Q: The target is a plasmid maintenance system killer protein from Bacteroidaceae, and the binder is a nanobody.

Target: MEVVFEKEYLRAMYETGQCADKKHRYQPAIIRKYIQTINLMRKLHNVMGLCQYNSLRYEKLKGDKAGLSSVRVNDQYRIEFKEYTEDGETIATICNIVDLSNHYK

Starting design: QVQLVESGGGLVQPGGRLRLSCAASGFTYPIDETQWYRQSPGTERELVAAIYIEDGATDYGDSVKGRFTISRDNAKTTVYLEMNSLKPEDTATYYCSADANFHRYWGRGTQVTVSS

Predicted complex (target, then binder):
Amino acid sequence: MEVVFEKEYLRAMYETGQCADKKHRYQPAIIRKYIQTINLMRKLHNVMGLCQYNSLRYEKLKGDKAGLSSVRVNDQYRIEFKEYTEDGETIATICNIVDLSNHYK
Amino acid sequence: QVQLVESGGGLVQPGGRLRLSCAASGFTYPIDETQWYRQSPGTERELVAAIYIEDGATDYGDSVKGRFTISRDNAKTTVYLEMNSLKPEDTATYYCSADANFHRYWGRGTQVTVSS
């Protein structure tokens, strides 16, 4: 899939392995899992491929976050993203990364 | 055949210590993270500790910080949980889990009971 980033710190974190944004402090192990997860997403043909990996727990979010989808990085963090379907496709093939958020209550 | 086998559970007095072991075998992909979870009857399974196999970074649940230590052997095939200063509220079934190729695998669990 094509993966794009809504915010610069998300792109920089994927590209450099470091987060310079002072509002978002992640342990190095979390950043590593973030990069690995995005690399997997880029290898898949579409979002349905995410269902094959049970630790990702791919889901569409509801309520206040309706319109976003998520995959887990670990038990505490998830990647939140918007899905887009290219012309001629019926399943989303583009993911726009919106946040790496703490999912744990 | 992927297997995670826990050992080292048992009955111990408050203030005591135990060492749990988790032996992994049959994985066709490298394990990148191993965790310990625990569950008491009527509660949800909670994270106790995690270790990232490549660099040894660790994470702990708030209730066990400073008392429990997760570690691994040099071959990275066995992961340990050292449990010190045990309390009755640590009584639970403890489960080993491991992530490999974005799949999570679970052991069958070992019972830890802290009682006088």

How does this design sit on the target?

A: None of these binders has been made or tested; all structures and outcomes are predictions. Numbering runs sequentially along each chain, without an antibody scheme.

In the binder's CDR3 loop, F102 rests against target Q36, T37, L40, Y53 and L56, and its backbone hydrogen-bonds to target S55. Binder H103 lies on target Y53, while binder R104 and framework Y37 engage target D75. In CDR2, Y52 meets target A29 and N74, and D55 pairs with target R32. Binder D32, E33 and D99 form salt bridges with target K33.

Q: Is A57E+H103L predicted to be deleterious to binding?

A: No, it is predicted to be advantageous, and this mutant becomes the working design. Binder A57 only grazes target A29, whereas glutamate reaches target P28. Binder L103 keeps histidine's contact with target Y53, and a nonpolar side chain may suit that ring better. Either change could account for the gain.

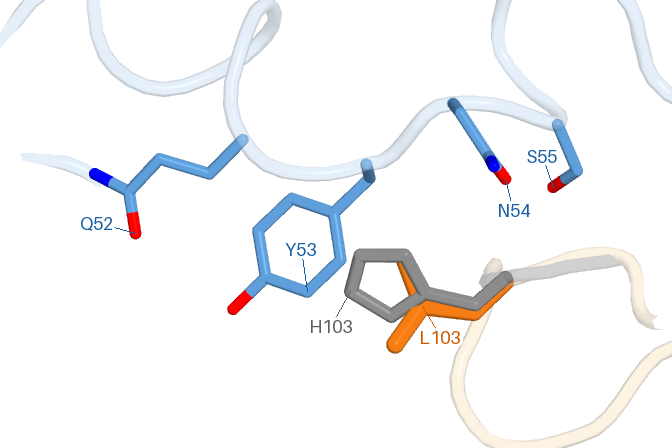
H103L is shown near target Y53 and N54, with the old side chain gray, the new one orange and target residues blue. Each close-up shows one of several predicted models, with close polar atoms joined by dashes; the discussion ignores those that don't recur across predictions.

Q: Which direction does binding move with R104D?

A: Predicted binding stays about flat, so the change is not kept. Aspartate trades arginine's salt bridge to target D75 for one to target R57 and adds a hydrogen bond to target N54. Binder D99 switches from target K33 to R72, and binder E33 also loses K33. Gains and losses may roughly cancel.

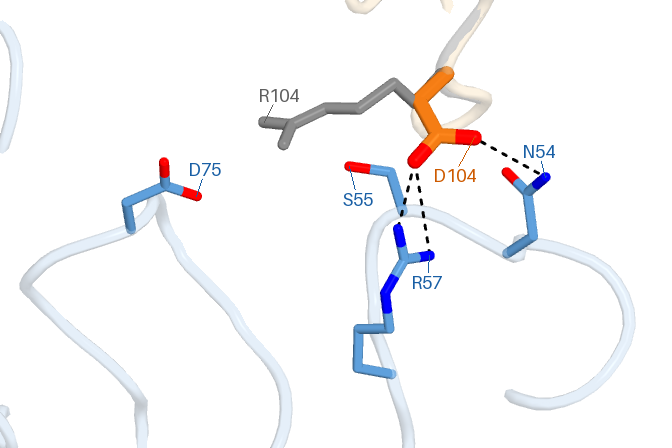
R104D is shown with target N54, R57 and D75.

Q: Does Y52F leave binding unchanged?

A: No, computed binding goes up, and F52 joins the working design. Removing the hydroxyl costs a hydrogen bond to target N74, but the ring now lies against target I30 and N74 as well as A29. This patch seems to reward nonpolar contact more than that bond.

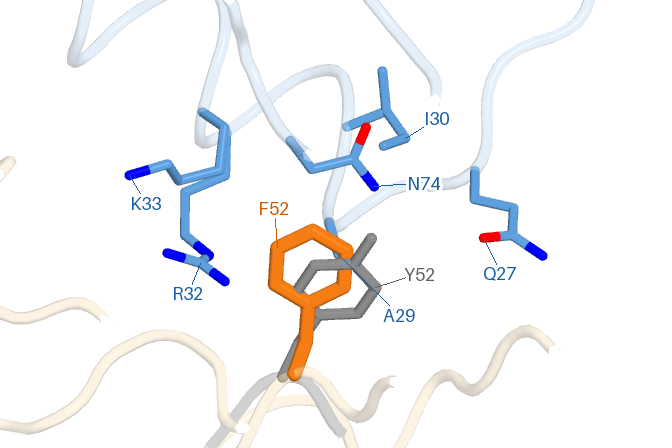
Y52F is shown with target A29, I30 and N74.

Q: Is D59E+L103R harmful to binding?

A: Yes, severely so in the prediction, and both changes are dropped. Binder residue 59 leaves target Q76 to hydrogen-bond with N74. Binder R103 gives up leucine's contact with target Y53 and bonds to the backbone of target Q52. The new polar contacts may be poor compensation for lost packing, though neither change is isolated.

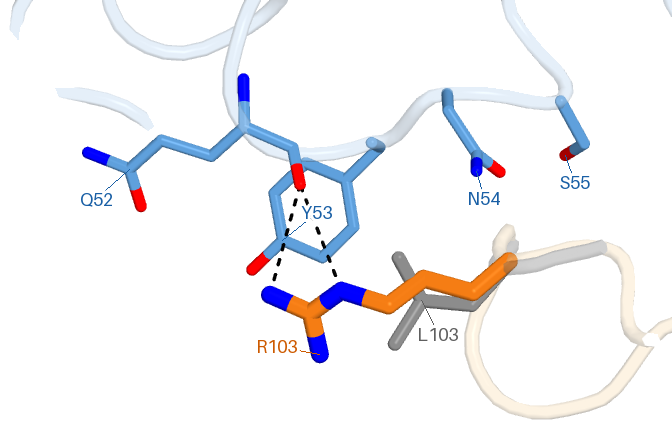
L103R is shown with target Q52 and Y53.

Q: Which way does binding go with D55W+D59H+L103T?

A: Downward, by prediction, so the working design stands. Binder W55 leans on target R32 but cannot form aspartate's salt bridge, and binder D32 loses its own bridge to that arginine. Binder H59 preserves the contacts with target Q76, while the shorter T103 lets go of target Y53. The losses at R32 and Y53 are both plausible causes.

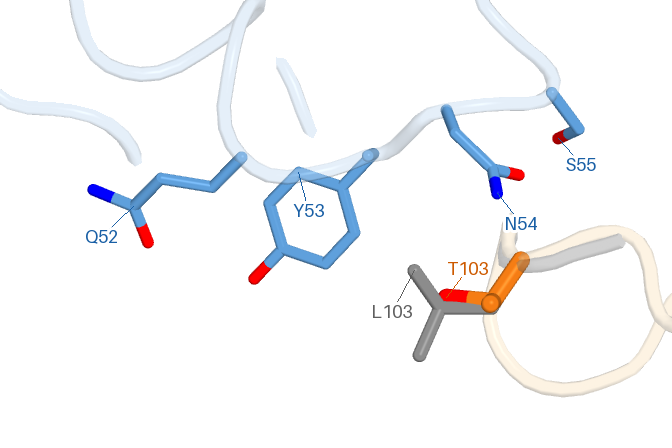
L103T is shown with target Y53, N54 and S55.

Q: Is binding the same after F102Q+L103M+R104L?

A: No, modelled binding falls sharply, and the mutant is set aside. Binder Q102 keeps a backbone bond to target S55 but loses the ring's contact with target Q36 and T37. Binder M103 still covers target Y53, while L104 cannot pair with target D75. Binder D32 also loses its salt bridges. Lost ring packing and lost charge pairs may both contribute.

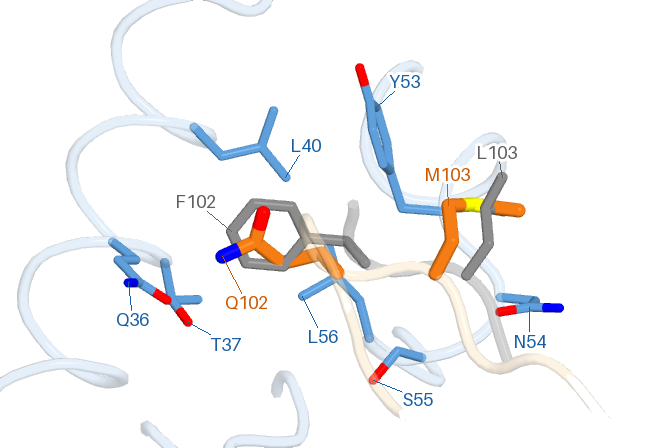
F102Q+L103M is shown with target Q36, T37, L40, Y53 and L56.

Q: Is N101L deleterious?

A: Yes, it is predicted to be strongly deleterious, so N101 stays. The asparagine only brushes target Y53, yet with leucine the binder cannot be placed reliably. The contacts do not explain this; a polar residue here might support the loop's shape.

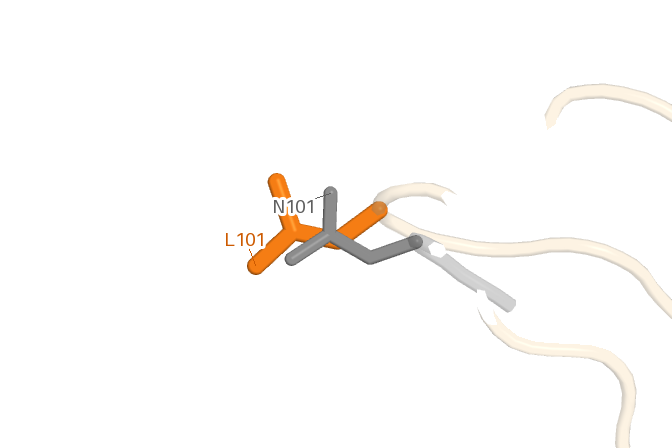
N101L is shown with no target residue close enough to draw.

Q: Where does F52M take binding?

A: Predicted binding moves downward, so F52 stays. Methionine touches target A29 and K33 but loses I30 and N74, and binder E57 loses its contacts with target A29. A flexible chain probably fits this surface less well than a flat ring.

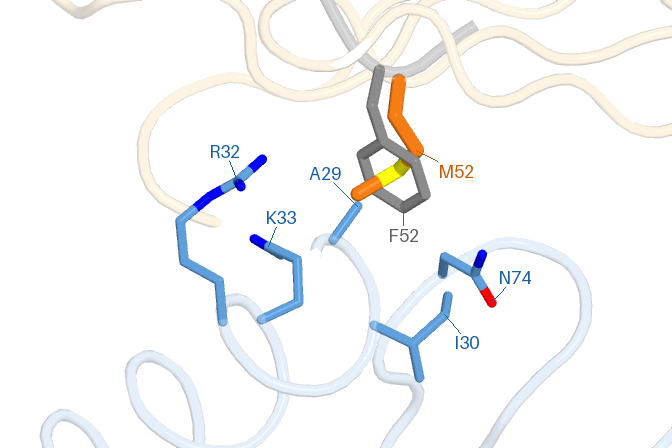
F52M is shown with target A29, I30, K33 and N74.

Q: With F52 now in place, does R104D leave binding unchanged?

A: No, predicted binding rises, and D104 enters the working design. Again the salt bridge moves from target D75 to R57, a hydrogen bond to target N54 appears, and binder D99 pairs with target R72. This time binder E33 and D99 have no bridges to target K33 to lose, as those disappear with Y52F. That may be why the same change now pays.

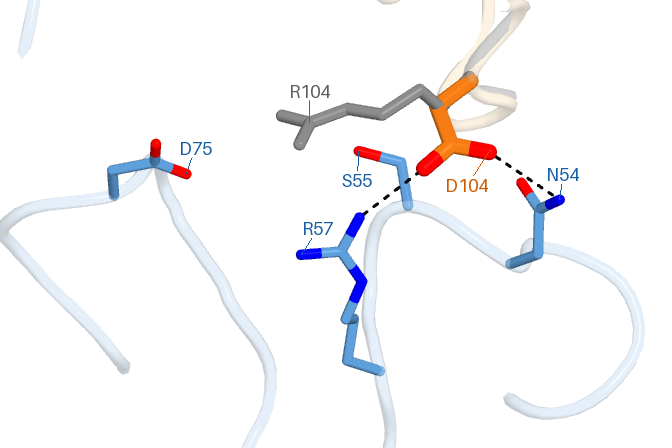
R104D is shown with target N54, S55, R57 and D75.

Q: Does F52W+F102L+L103I hurt binding?

A: Yes, heavily in the prediction, and none of it is kept. The changes enlarge the ring beside target A29, remove the ring against target L40 and L56, and alter the branching beside target Y53. No dependable complex emerges, so the cause cannot be traced to new contacts.

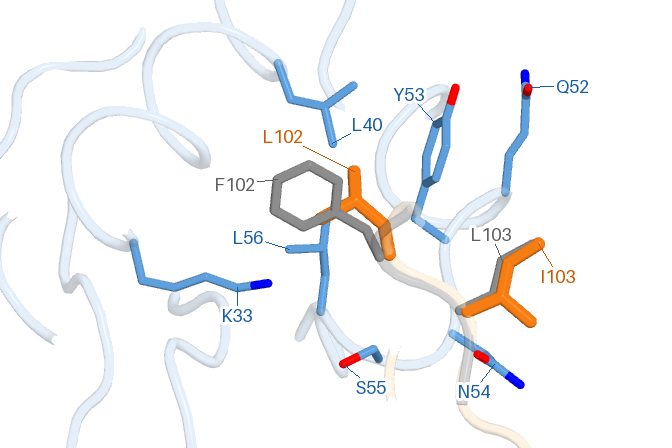
F102L+L103I is laid onto the earlier design's pose, near target L40, Y53 and L56.

Q: Which direction does binding move with E33Y?

A: Steeply downward, as computed, so E33 stays. The glutamate sits at the fringe of target R72 and N74. With tyrosine the binder docks differently, and the new ring meets target L40 and K43. The original arrangement may not accommodate so bulky a residue.

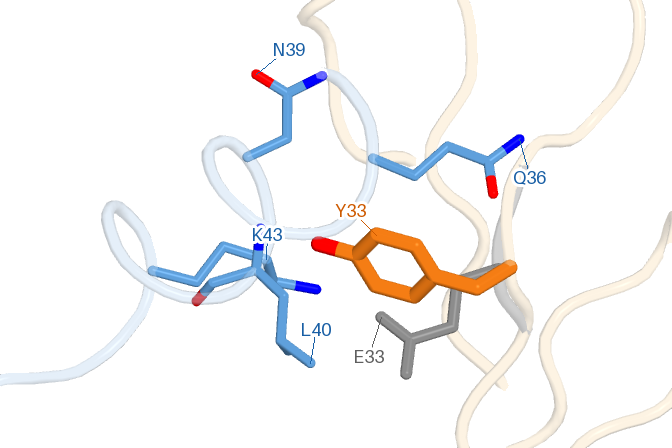
E33Y is shown near target L40 and K43, with the old binder laid onto the new pose.

Q: Does F52R+F102W+D104E leave binding where it is?

A: No, expected binding drops a long way, and the working design stands. The binder's placement is too uncertain to read contacts. Arginine might be repelled by target R32 and K33, tryptophan might crowd target L40, and glutamate might fit poorly beside target N54, but these are guesses.

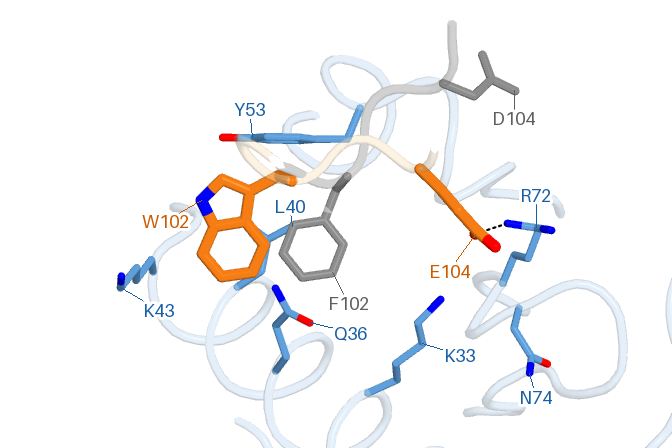
F102W+D104E is shown with target K33, L40, Y53 and R72.

Q: Is D59H+F102A deleterious?

A: Yes, the predicted loss is large, and the mutant is dropped. No trustworthy arrangement is found. Alanine removes the ring spanning target K33, Q36, T37, L40, Y53 and L56. That seems the likelier cause, since binder H59 retains target Q76 in an earlier mutant, but the changes are not separated.

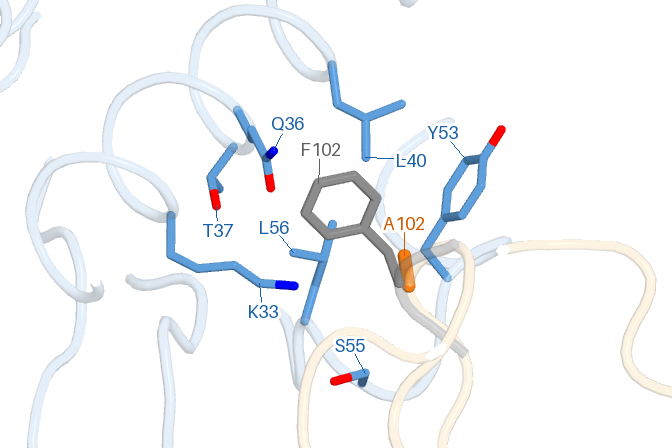
F102A is laid onto the earlier design's pose, near target T37, L40, Y53 and L56.

Q: Which way does D55E+N101H+F102Y move binding?

A: Hardly anywhere in the prediction, so nothing is carried forward. Binder E55 keeps the salt bridge to target R32, and H101, like asparagine, only skims target Y53. Binder Y102 holds target L40, Y53 and L56, exchanging its other packing for a hydrogen bond to the backbone of target Q36. Each change preserves much of the old chemistry, which may explain the tie.

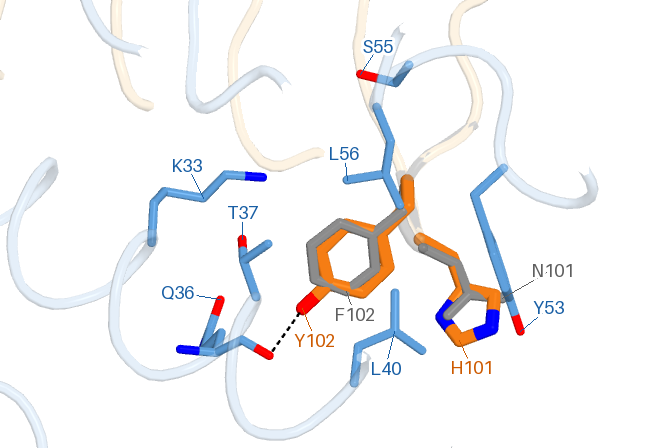
N101H+F102Y is shown with target Q36, L40, Y53 and L56.

Q: Does E57L+D99E+N101Q leave binding unchanged?

A: No, modelled binding goes up, and this becomes the working design. Binder L57 gives up a hydrogen bond to the backbone of target A29 but adds I30 to its packing on Q27 and A29. Binder residue 99 switches from target R72 to K33, while binder E33 takes up R72 and binder Q35 bonds to target D75. Binder Q101 stays peripheral. No single change can be credited.

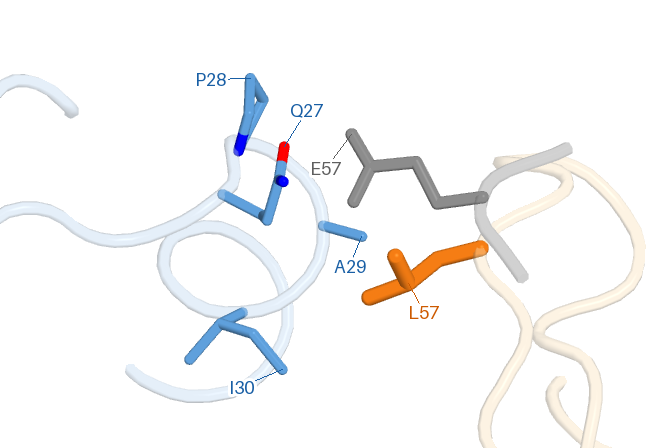
E57L is shown with target Q27, A29 and I30.

Q: Is F52Y+D104R detrimental to binding?

A: Yes, it is predicted to be very detrimental, and neither reversion is kept. Binder Y52 regains its hydrogen bond to target N74 but stops packing against K33 and N74. Binder R104 recovers target D75 yet sits near the positive target R72, which loses its bridge to binder E33. Reduced packing and charge repulsion may both matter.

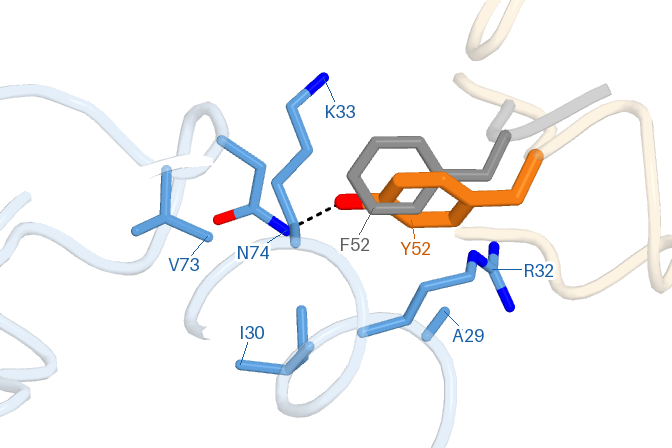
F52Y is shown with target A29, K33 and N74.

Q: Which direction does binding take with E99I?

A: Downward, by prediction, so E99 stays. Isoleucine touches target S55 but forfeits the salt bridge to target K33. Target R57 also exchanges a hydrogen bond with binder Y37 for a bridge with binder D104. An acid appears to suit this positively charged neighborhood better.

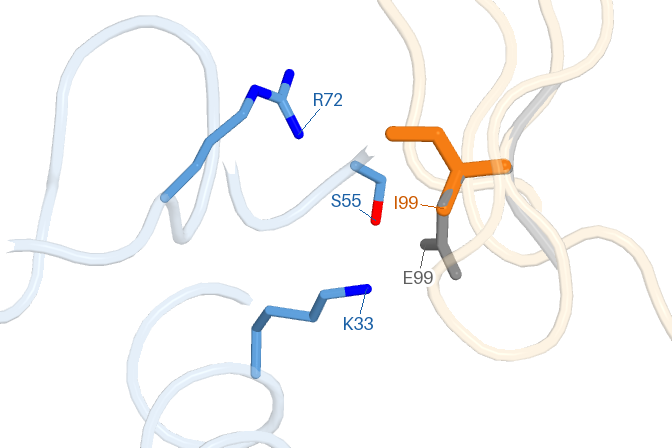
E99I is shown with target K33, S55 and R72.

Q: Which design is best overall?

A: The one carrying Y52F+A57L+D99E+N101Q+H103L+R104D. It is predicted to bind far better than the starting design, and its interface is modelled with confidence.

Final design: QVQLVESGGGLVQPGGRLRLSCAASGFTYPIDETQWYRQSPGTERELVAAIFIEDGLTDYGDSVKGRFTISRDNAKTTVYLEMNSLKPEDTATYYCSAEAQFLDYWGRGTQVTVSS

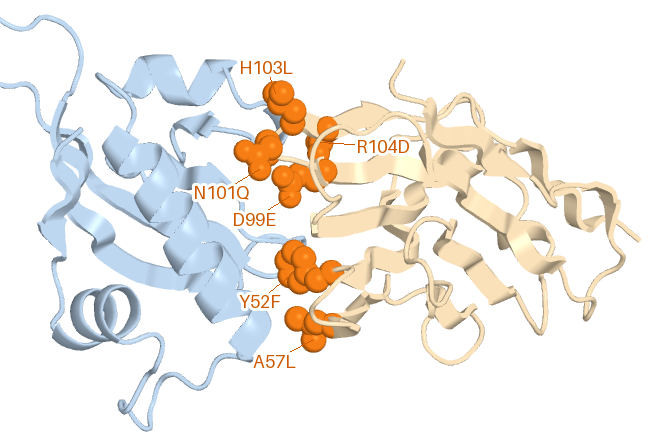
The whole final complex is shown with the target pale blue, the binder pale orange and side chains that differ from the start as orange spheres.

Q: What does this target want from a binder?

A: The predictions favor nonpolar packing in two areas. In CDR3, F102 covers the target's helical surface around L40, Y53 and L56, with L103 alongside on target Y53. Tyrosine appears tolerable at binder position 102, but mutants carrying glutamine, leucine, alanine or tryptophan there fare far worse, always alongside other changes. In CDR2, phenylalanine at 52 beats tyrosine and methionine near target A29, and L57 extends the contact to target I30.

Around these areas the predictions favor acids: binder D32, E33, D55 and E99 face target R32, K33 and R72. Binder D59 bonds to target Q76, and aspartate at binder position 104, beside target N54, is preferred to arginine once F52 is present.

On the binder, they argue against tyrosine at 33, isoleucine at 99 and leucine at 101, where a polar side chain looks safer, and more tentatively against residues at 103 that let go of target Y53.